Researcher: The target is the killer suppression protein HigA: MKIDFEDKKFEKLANDDRKLDREFGKLRADKIRARLAQLRSADTLEDVRYLPGNYHELRANRKGQWACDLDQPYRLVFTSQENPIPTNEDGQYIWLRITGVEIIEVINYHKEK

The starting design is a 69-residue minibinder: NRKRDEEEVEALFATLKGVLSPEKFERFKEIYKRKKAEAGHANRRSFLKWAAEVVSLEDFARFMKALRQ

Computed backbone of the complex, before any changes:
Amino acid sequence: MKIDFEDKKFEKLANDDRKLDREFGKLRADKIRARLAQLRSADTLEDVRYLPGNYHELRANRKGQWACDLDQPYRLVFTSQENPIPTNEDGQYIWLRITGVEIIEVINYHKEK
Amino acid sequence: NRKRDEEEVEALFATLKGVLSPEKFERFKEIYKRKKAEAGHANRRSFLKWAAEVVSLEDFARFMKALRQ
């Protein structure tokens, strides 16, 4: 899929292996690179649901966003480039139509609640 | 329902066979049998997760694209 970044600073880090390693440490940076490769290879957002990395939809204040695992307790948060996200007749998101994502941030999920 | 799961898995095998080389397909079948035996069951979701773990990112993307045809 196409990948954009909400934060241009993070985009620069993601395109420079040395800077990404320095910012996040090698283990987390390696996980970030692996997740970006998975997202780039997938044709639609629905397809990521089956990839290794615990890809899942978020709820409540992050409804319509997704997360996947980095090194514990960190996650990569991303969303659809298309906004509003298309829905079927039952109001369910049509992830098969989403062919681009926007990377939002790295979070520590222990500190999110 | 086991019969529905078996039918869905059989269709997934047919699609994956069209994507992989014969050698890669036979390798995947061997791994699938081991994972099914370890899990005690298999369905569409388990097939897709195991395929994603075993095949290349490129082959898996082609497989998912083929499923939508």
């Amino acid at each position: 899929m196409k990948i954009d970044f909400e934060d241009k600073k993070f985009e620069k880090l993601a395109n420079d292996d040395r800077k990404l390693d320095r910012e996040f440490g090698k283990l987390r940076a390696d996980k970030i690179r692996a997740r970006l490769a998975q997202l780039r290879s997938a044709d639609t957002l629905e397809d990521v649901r089956y990839l290794p990395g615990n890809y899942h939809e978020l709820r409540a204040n992050r409804k319509g966003q997704w997360a996947c695992d980095l090194d514990q307790p960190y996650r990569l948060v991303f969303t659809s480039q298309e906004n509003p996200i298309p829905t079927n007749e039952d109001g369910q998101y049509i992830w098969l139509r989403i062919t681009g994502v926007e990377i939002i941030e790295v979070i520590n999920y222990h500190k999110e609640k | 329902n086991r019969k529905r799961d078996e039918e869905e898995v059989e269709a997934l095998f047919a699609t994956l066979k069209g994507v992989l080389s014969p050698e890669k397909f036979e390798r995947f079948k061997e791994i699938y049998k081991r994972k099914k035996a370890e899990a005690g069951h298999a369905n569409r979701r388990s097939f897709l997760k195991w395929a994603a773990e075993v095949v290349s990112l490129e082959d898996f993307a082609r497989f998912m694209k083929a499923l939508r045809q």

How does it sit on the target?

Modeller: All structures and binding outcomes here come from computation rather than measurement. The binder uses helices 3 and 4. Its L48, A52, F60 and M64 cover a hydrophobic patch formed by target Y50 and L51. Binder L57 rests against target Q38 and S41, with a backbone hydrogen bond to the serine. Binder R68 forms salt bridges with target D43 and D47 and lies against target L96.

Researcher: Taking that as the parent, what does L48K+F60W do? Both original residues contact target Y50, and F60 also meets target L51.

Modeller: Predicted binding is greatly reduced, and the mutant has no reliable placement on the target. A charge beside the hydrophobic patch or an oversized ring could be responsible.

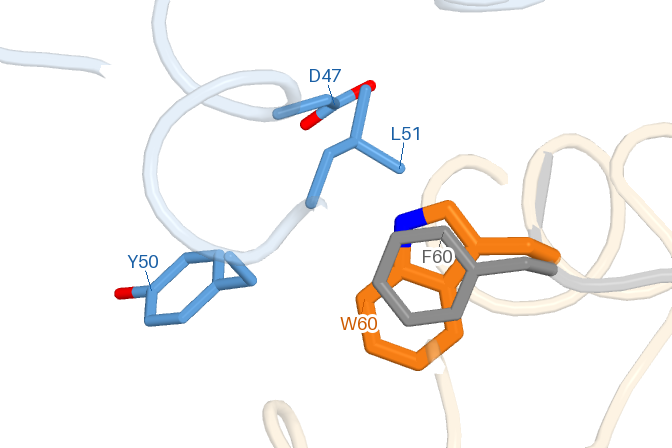
F60W laid onto the parent's pose, with the old side chain gray, the new one orange, and target D47, Y50 and L51 blue. Only one of the repeated predictions is pictured each time, with dashes for its possible hydrogen bonds; only those that persist from model to model count as bonds in the text.

Researcher: What about E53L+M64R? Binder E53 grazes target P52, while M64 lies against target D47 and Y50.

Modeller: This pair sharply reduces predicted binding, leaving no dependable pose. Arginine might seem suited to the nearby aspartate, but it may replace methionine's nonpolar packing poorly. E53L could also contribute.

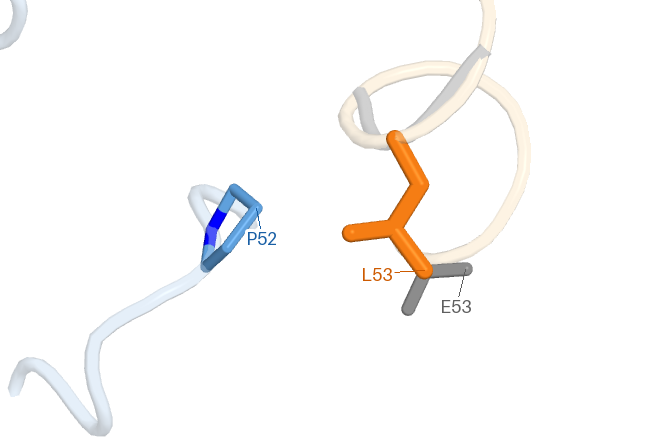
E53L laid onto the parent's pose, beside target P52.

Researcher: And A52G+E53A, in helix 3? A52 sits against target L51, and E53 just reaches target P52.

Modeller: Predicted binding is greatly improved, and this mutant becomes the parent. Both new residues lightly touch target Y50 and P52, and G52 also brushes target L51. Smaller side chains may let the helix settle more comfortably, or removing the charge may help. The two mutations' effects cannot be separated.

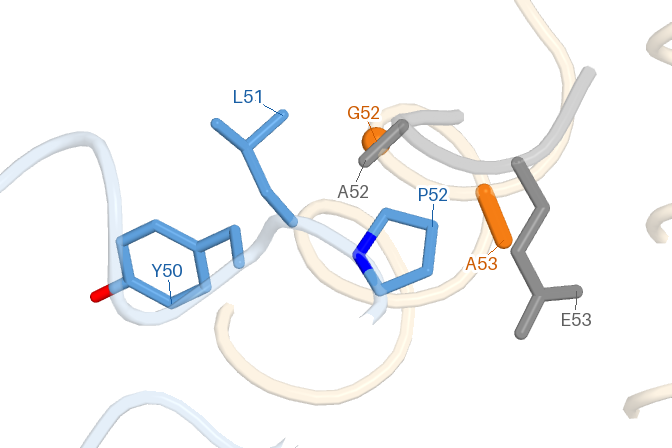
A52G+E53A with target Y50, L51 and P52.

Researcher: How does R44M+R68V fare? Binder R44 has no lasting target contact, while R68 pairs with target D43 and D47.

Modeller: It reduces predicted binding severely, and no convincing complex emerges. Valine has neither the reach nor the charge for those salt bridges, which makes R68V the likelier cause.

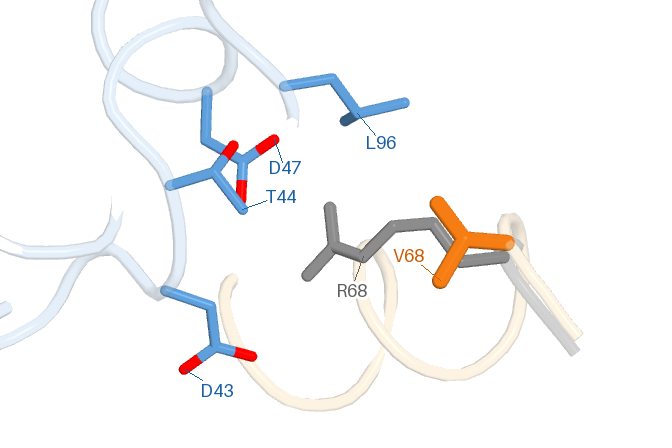
R68V laid onto the parent's pose, with target D43, T44, D47 and L96.

Researcher: What does L57V do alone? In this parent, L57 nestles against target A37, Q38 and S41 and has its backbone hydrogen bond.

Modeller: Predicted binding is greatly reduced, with the pose left uncertain. Valine is also hydrophobic, so shape probably matters: it is shorter and branches closer to the backbone, and may fail to reach across the target helix.

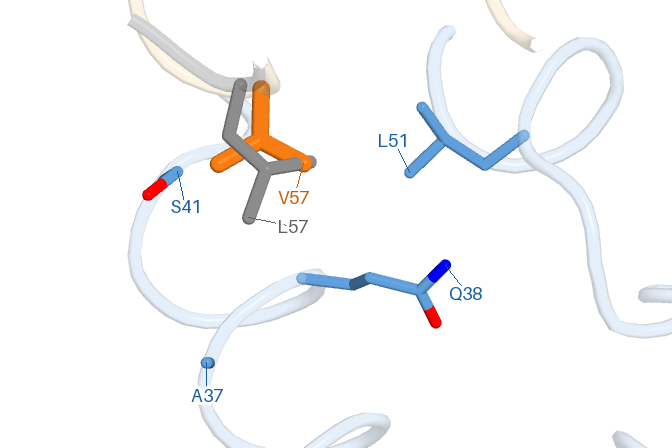
L57V with target A37, Q38, S41 and L51.

Researcher: Consider A61R+R68S, in helix 4. A61 skims target S41 and D43, and R68 bridges target D43 and D47.

Modeller: There is a large reduction in predicted binding, and no trustworthy pose. An arginine at 61 apparently cannot stand in for the one at 68, and it may also crowd the interface.

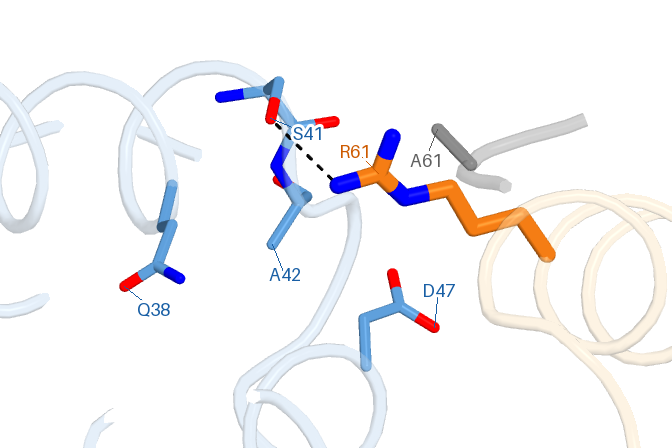
A61R with target Q38, S41, A42 and D47.

Researcher: What of R44K+A61L? Binder R44 makes no steady contact, and A61 has only its light touch on target S41 and D43.

Modeller: Predicted binding is strongly reduced. Binder K44 stays unengaged, while L61 presses against target S41 and A42. Binder L57 loses its packing against target S41 and meets target L51 instead. The added bulk at 61 may push L57 out of place, so a new contact need not be a gain.

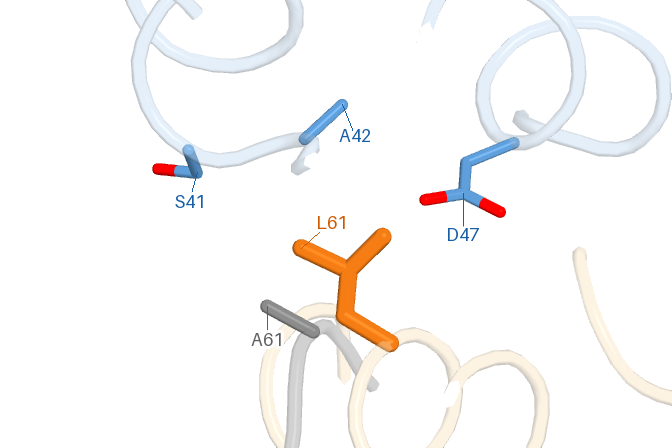
A61L with target S41, A42 and D47.

Researcher: And A53L? The alanine lightly touches target Y50 and P52.

Modeller: That single mutation greatly reduces predicted binding. Leucine only grazes target P52 and no longer touches target Y50, much like the original glutamate. This suggests that position 53 prefers a small side chain, and that being uncharged is not enough.

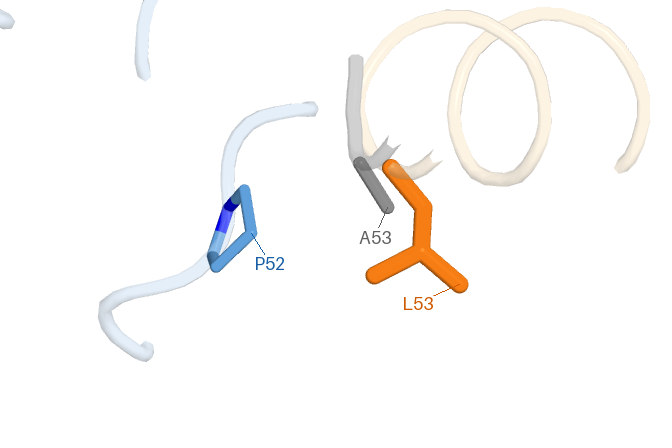
A53L beside target P52.

Researcher: What happens with R68L, at the arginine that pairs with target D43 and D47?

Modeller: Predicted binding is again greatly reduced, and the binder has no settled position. This isolates position 68 and agrees with the valine and serine mutants. The acidic pair most likely needs a long, positively charged partner.

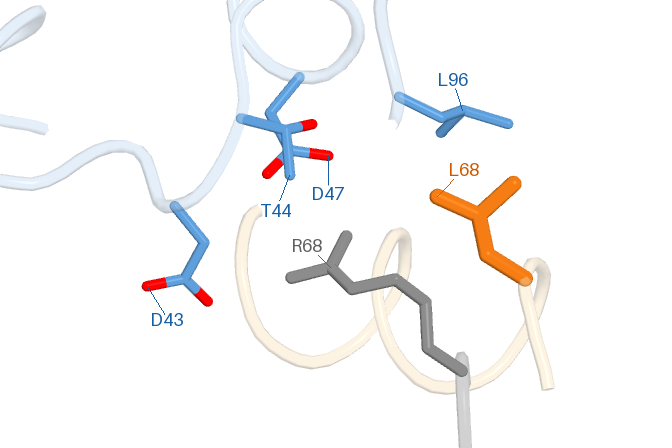
R68L with target D43, T44, D47 and L96.

Researcher: How about R45T, in helix 3? R45 makes glancing contact with target Y50.

Modeller: It improves predicted binding and is carried into the parent. T45 still only brushes target Y50, while binder L57 gains packing against target L51. The shorter, neutral side chain may allow a small shift in fit, though the local contacts do not explain the gain.

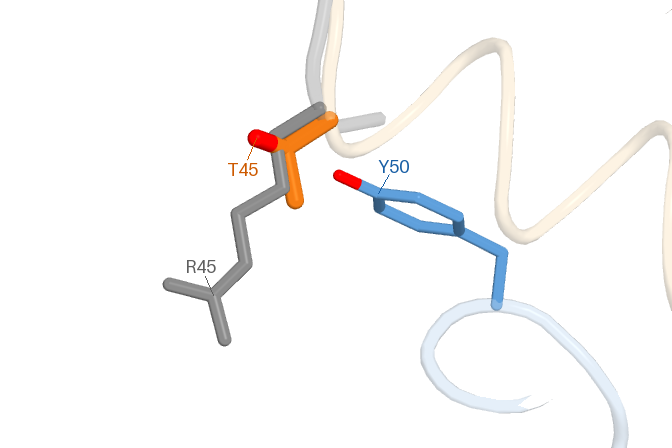
R45T beside target Y50.

Researcher: What does K49L+L57M give? Binder K49 lies against target Y50, and L57 now contacts target A37, Q38, S41 and L51.

Modeller: A steep reduction in predicted binding, without a reliable pose. Flexible methionine may fit the target helix less snugly, or leucine may not reproduce the way lysine's long chain lies on the tyrosine.

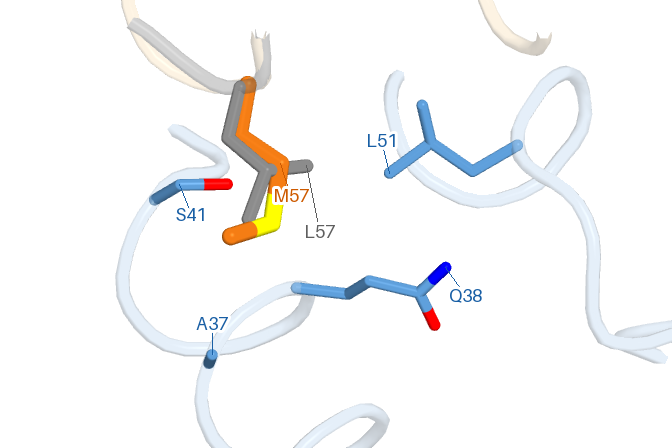
L57M laid onto the parent's pose, with target A37, Q38, S41 and L51.

Researcher: And L57I+K65R? L57 has those same contacts, and binder K65 just reaches target D43.

Modeller: Predicted binding is reduced. I57 contacts target Q38 and S41, with a backbone hydrogen bond to the serine, but loses target A37 and L51. R65 forms a salt bridge with target D43. The lost packing plausibly outweighs whatever that bridge adds.

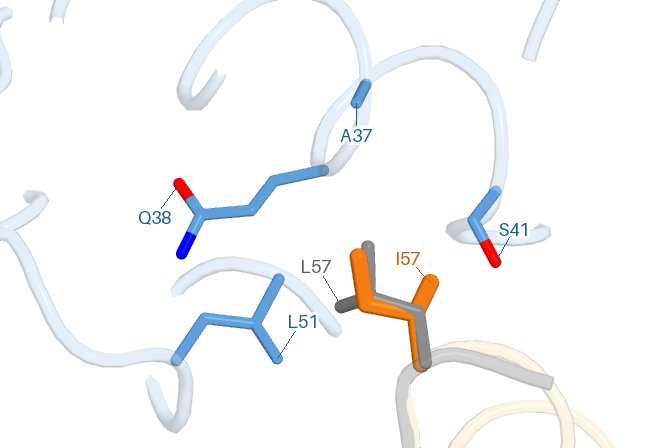
L57I with target A37, Q38, S41 and L51.

Researcher: What about V54A+K65R? V54, in helix 3, has no consistent target contact, and K65 again only grazes target D43.

Modeller: Here predicted binding is improved, and both mutations join the parent. A54 stays off the target, while R65 again bridges to target D43. Arginine's broad charged group may engage the aspartate better than lysine does, though V54A could share the credit. This also points to L57I as the likely liability in the previous mutant.

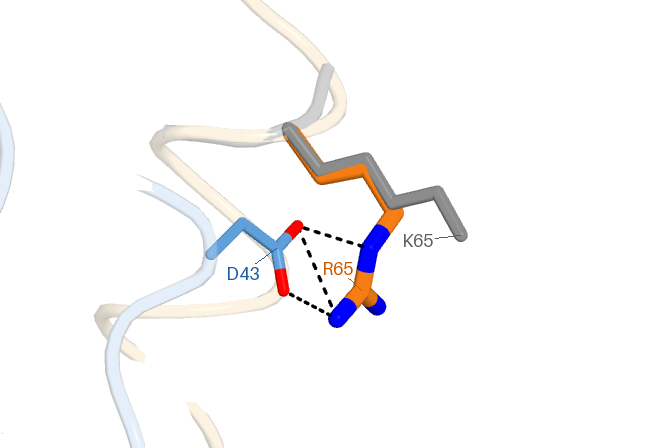
K65R beside target D43.

Researcher: How does L57Q+M64R compare? In this parent, L57 rests on target A37, Q38 and S41, and M64 on target D47 and Y50.

Modeller: Predicted binding is far lower, and no clear docking arrangement appears. Both mutations put polar groups where nonpolar side chains were packed, so either could disrupt the interface.

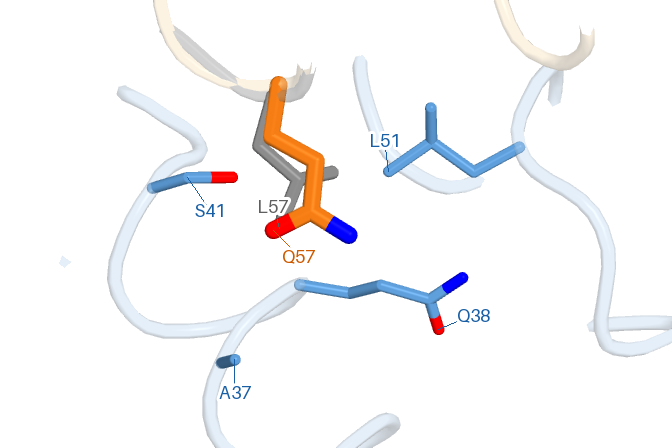
L57Q laid onto the parent's pose, with target A37, Q38, S41 and L51.

Researcher: What of R4E+R27E? These arginines are in binder helices 1 and 2, and neither steadily contacts the target.

Modeller: The pair improves predicted binding, making this mutant the parent. Neither glutamate engages the target, so contacts offer no explanation. Lowering the binder's positive charge might favor its fold or its overall electrostatics.

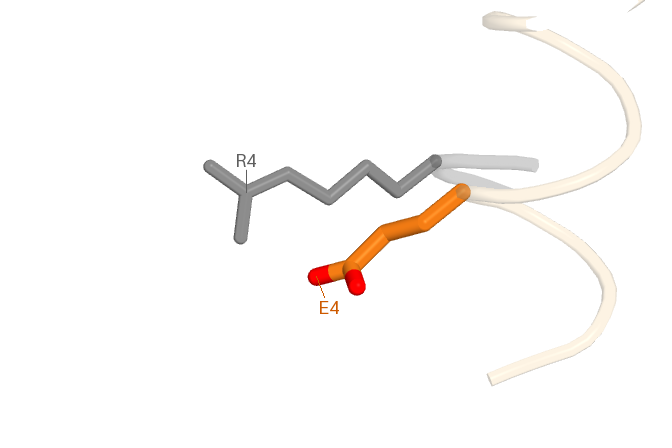
R4E, with no target residue near enough to be drawn.

Researcher: And L57M+F60Y? L57 meets target A37, Q38 and S41, while F60 covers target Y50 and L51.

Modeller: Predicted binding is heavily reduced. M57 trades target A37 for target L51. Y60 keeps target L51, leans on target D47 and hydrogen-bonds to its backbone, but loses target Y50. The hydrogen bond may be poor compensation for the aromatic contact, although L57M may also be costly.

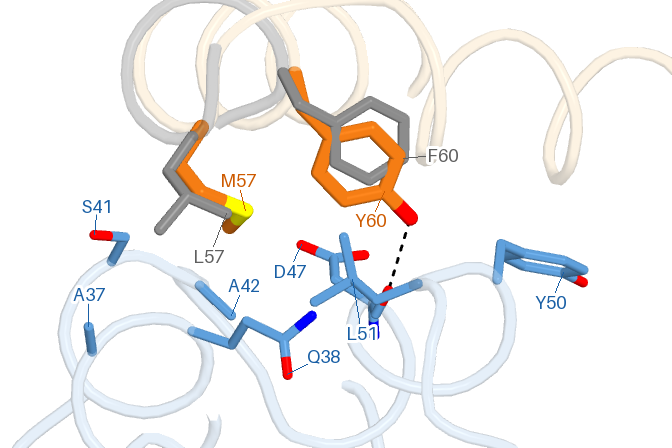
L57M+F60Y with target A37, Q38, S41, A42, D47, Y50 and L51.

Researcher: What does K49H+L57F do? Binder K49 rests on target Y50, and L57 on target A37, Q38 and S41.

Modeller: It greatly reduces predicted binding. H49 still contacts target Y50, and F57 keeps target A37 and Q38 but loses target S41. The ring may be too bulky for leucine's place, though an effect of K49H cannot be excluded.

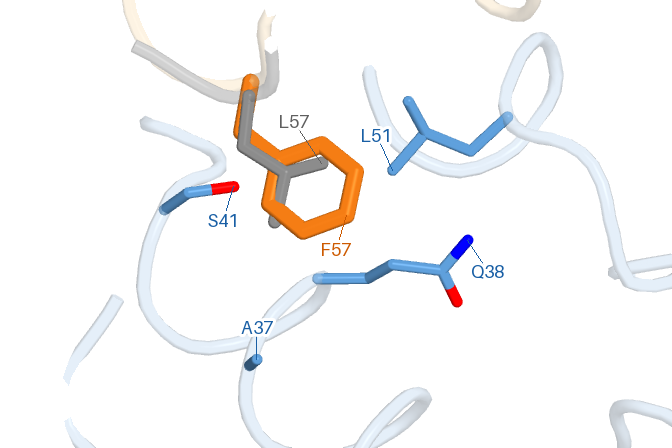
L57F with target A37, Q38, S41 and L51.

Researcher: Which design ranks best overall?

Modeller: The one carrying R4E+R27E+R45T+A52G+E53A+V54A+K65R. Its predicted binding is greatly improved over the start, and its interface is modelled with confidence.

Its sequence is: NRKEDEEEVEALFATLKGVLSPEKFEEFKEIYKRKKAEAGHANRTSFLKWAGAAVSLEDFARFMRALRQ

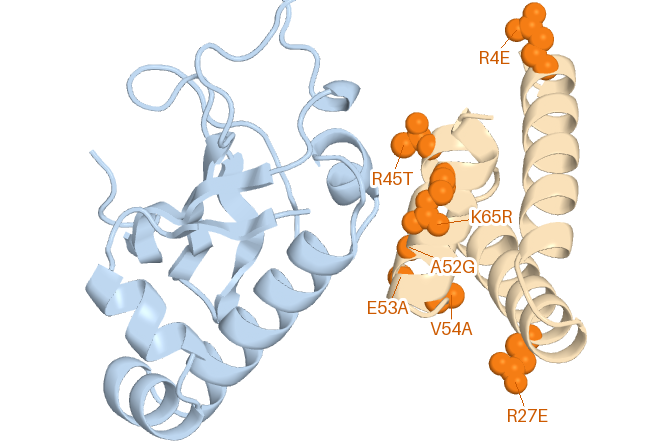
The whole final complex, with the target pale blue, the binder pale orange, and side chains that differ from the start as orange spheres.

Researcher: So what does this target want from a binder?

Modeller: The predictions favor closely fitted packing beside positive charge. Binder L48, K49, F60 and M64 gather around target Y50, with F60 also on target L51. They supply nonpolar surface, although their individual importance is uncertain because each is mutated only in pairs. Against target A37, Q38 and S41, binder position 57 favors leucine: every mutant replacing it has reduced predicted binding, though only L57V isolates the position. Target D43 and D47 favor arginine at binder position 68, with another at 65 bridging to target D43.

Around these contacts, the predictions favor small binder residues: G52 together with A53, T45, and probably A61. They also favor glutamates at 4 and 27 as a pair, away from the interface. They argue against losing the charge at 68, adding bulk at 53 or 61, and swapping the hydrophobic contact residues for polar or differently shaped ones, even when a new contact appears.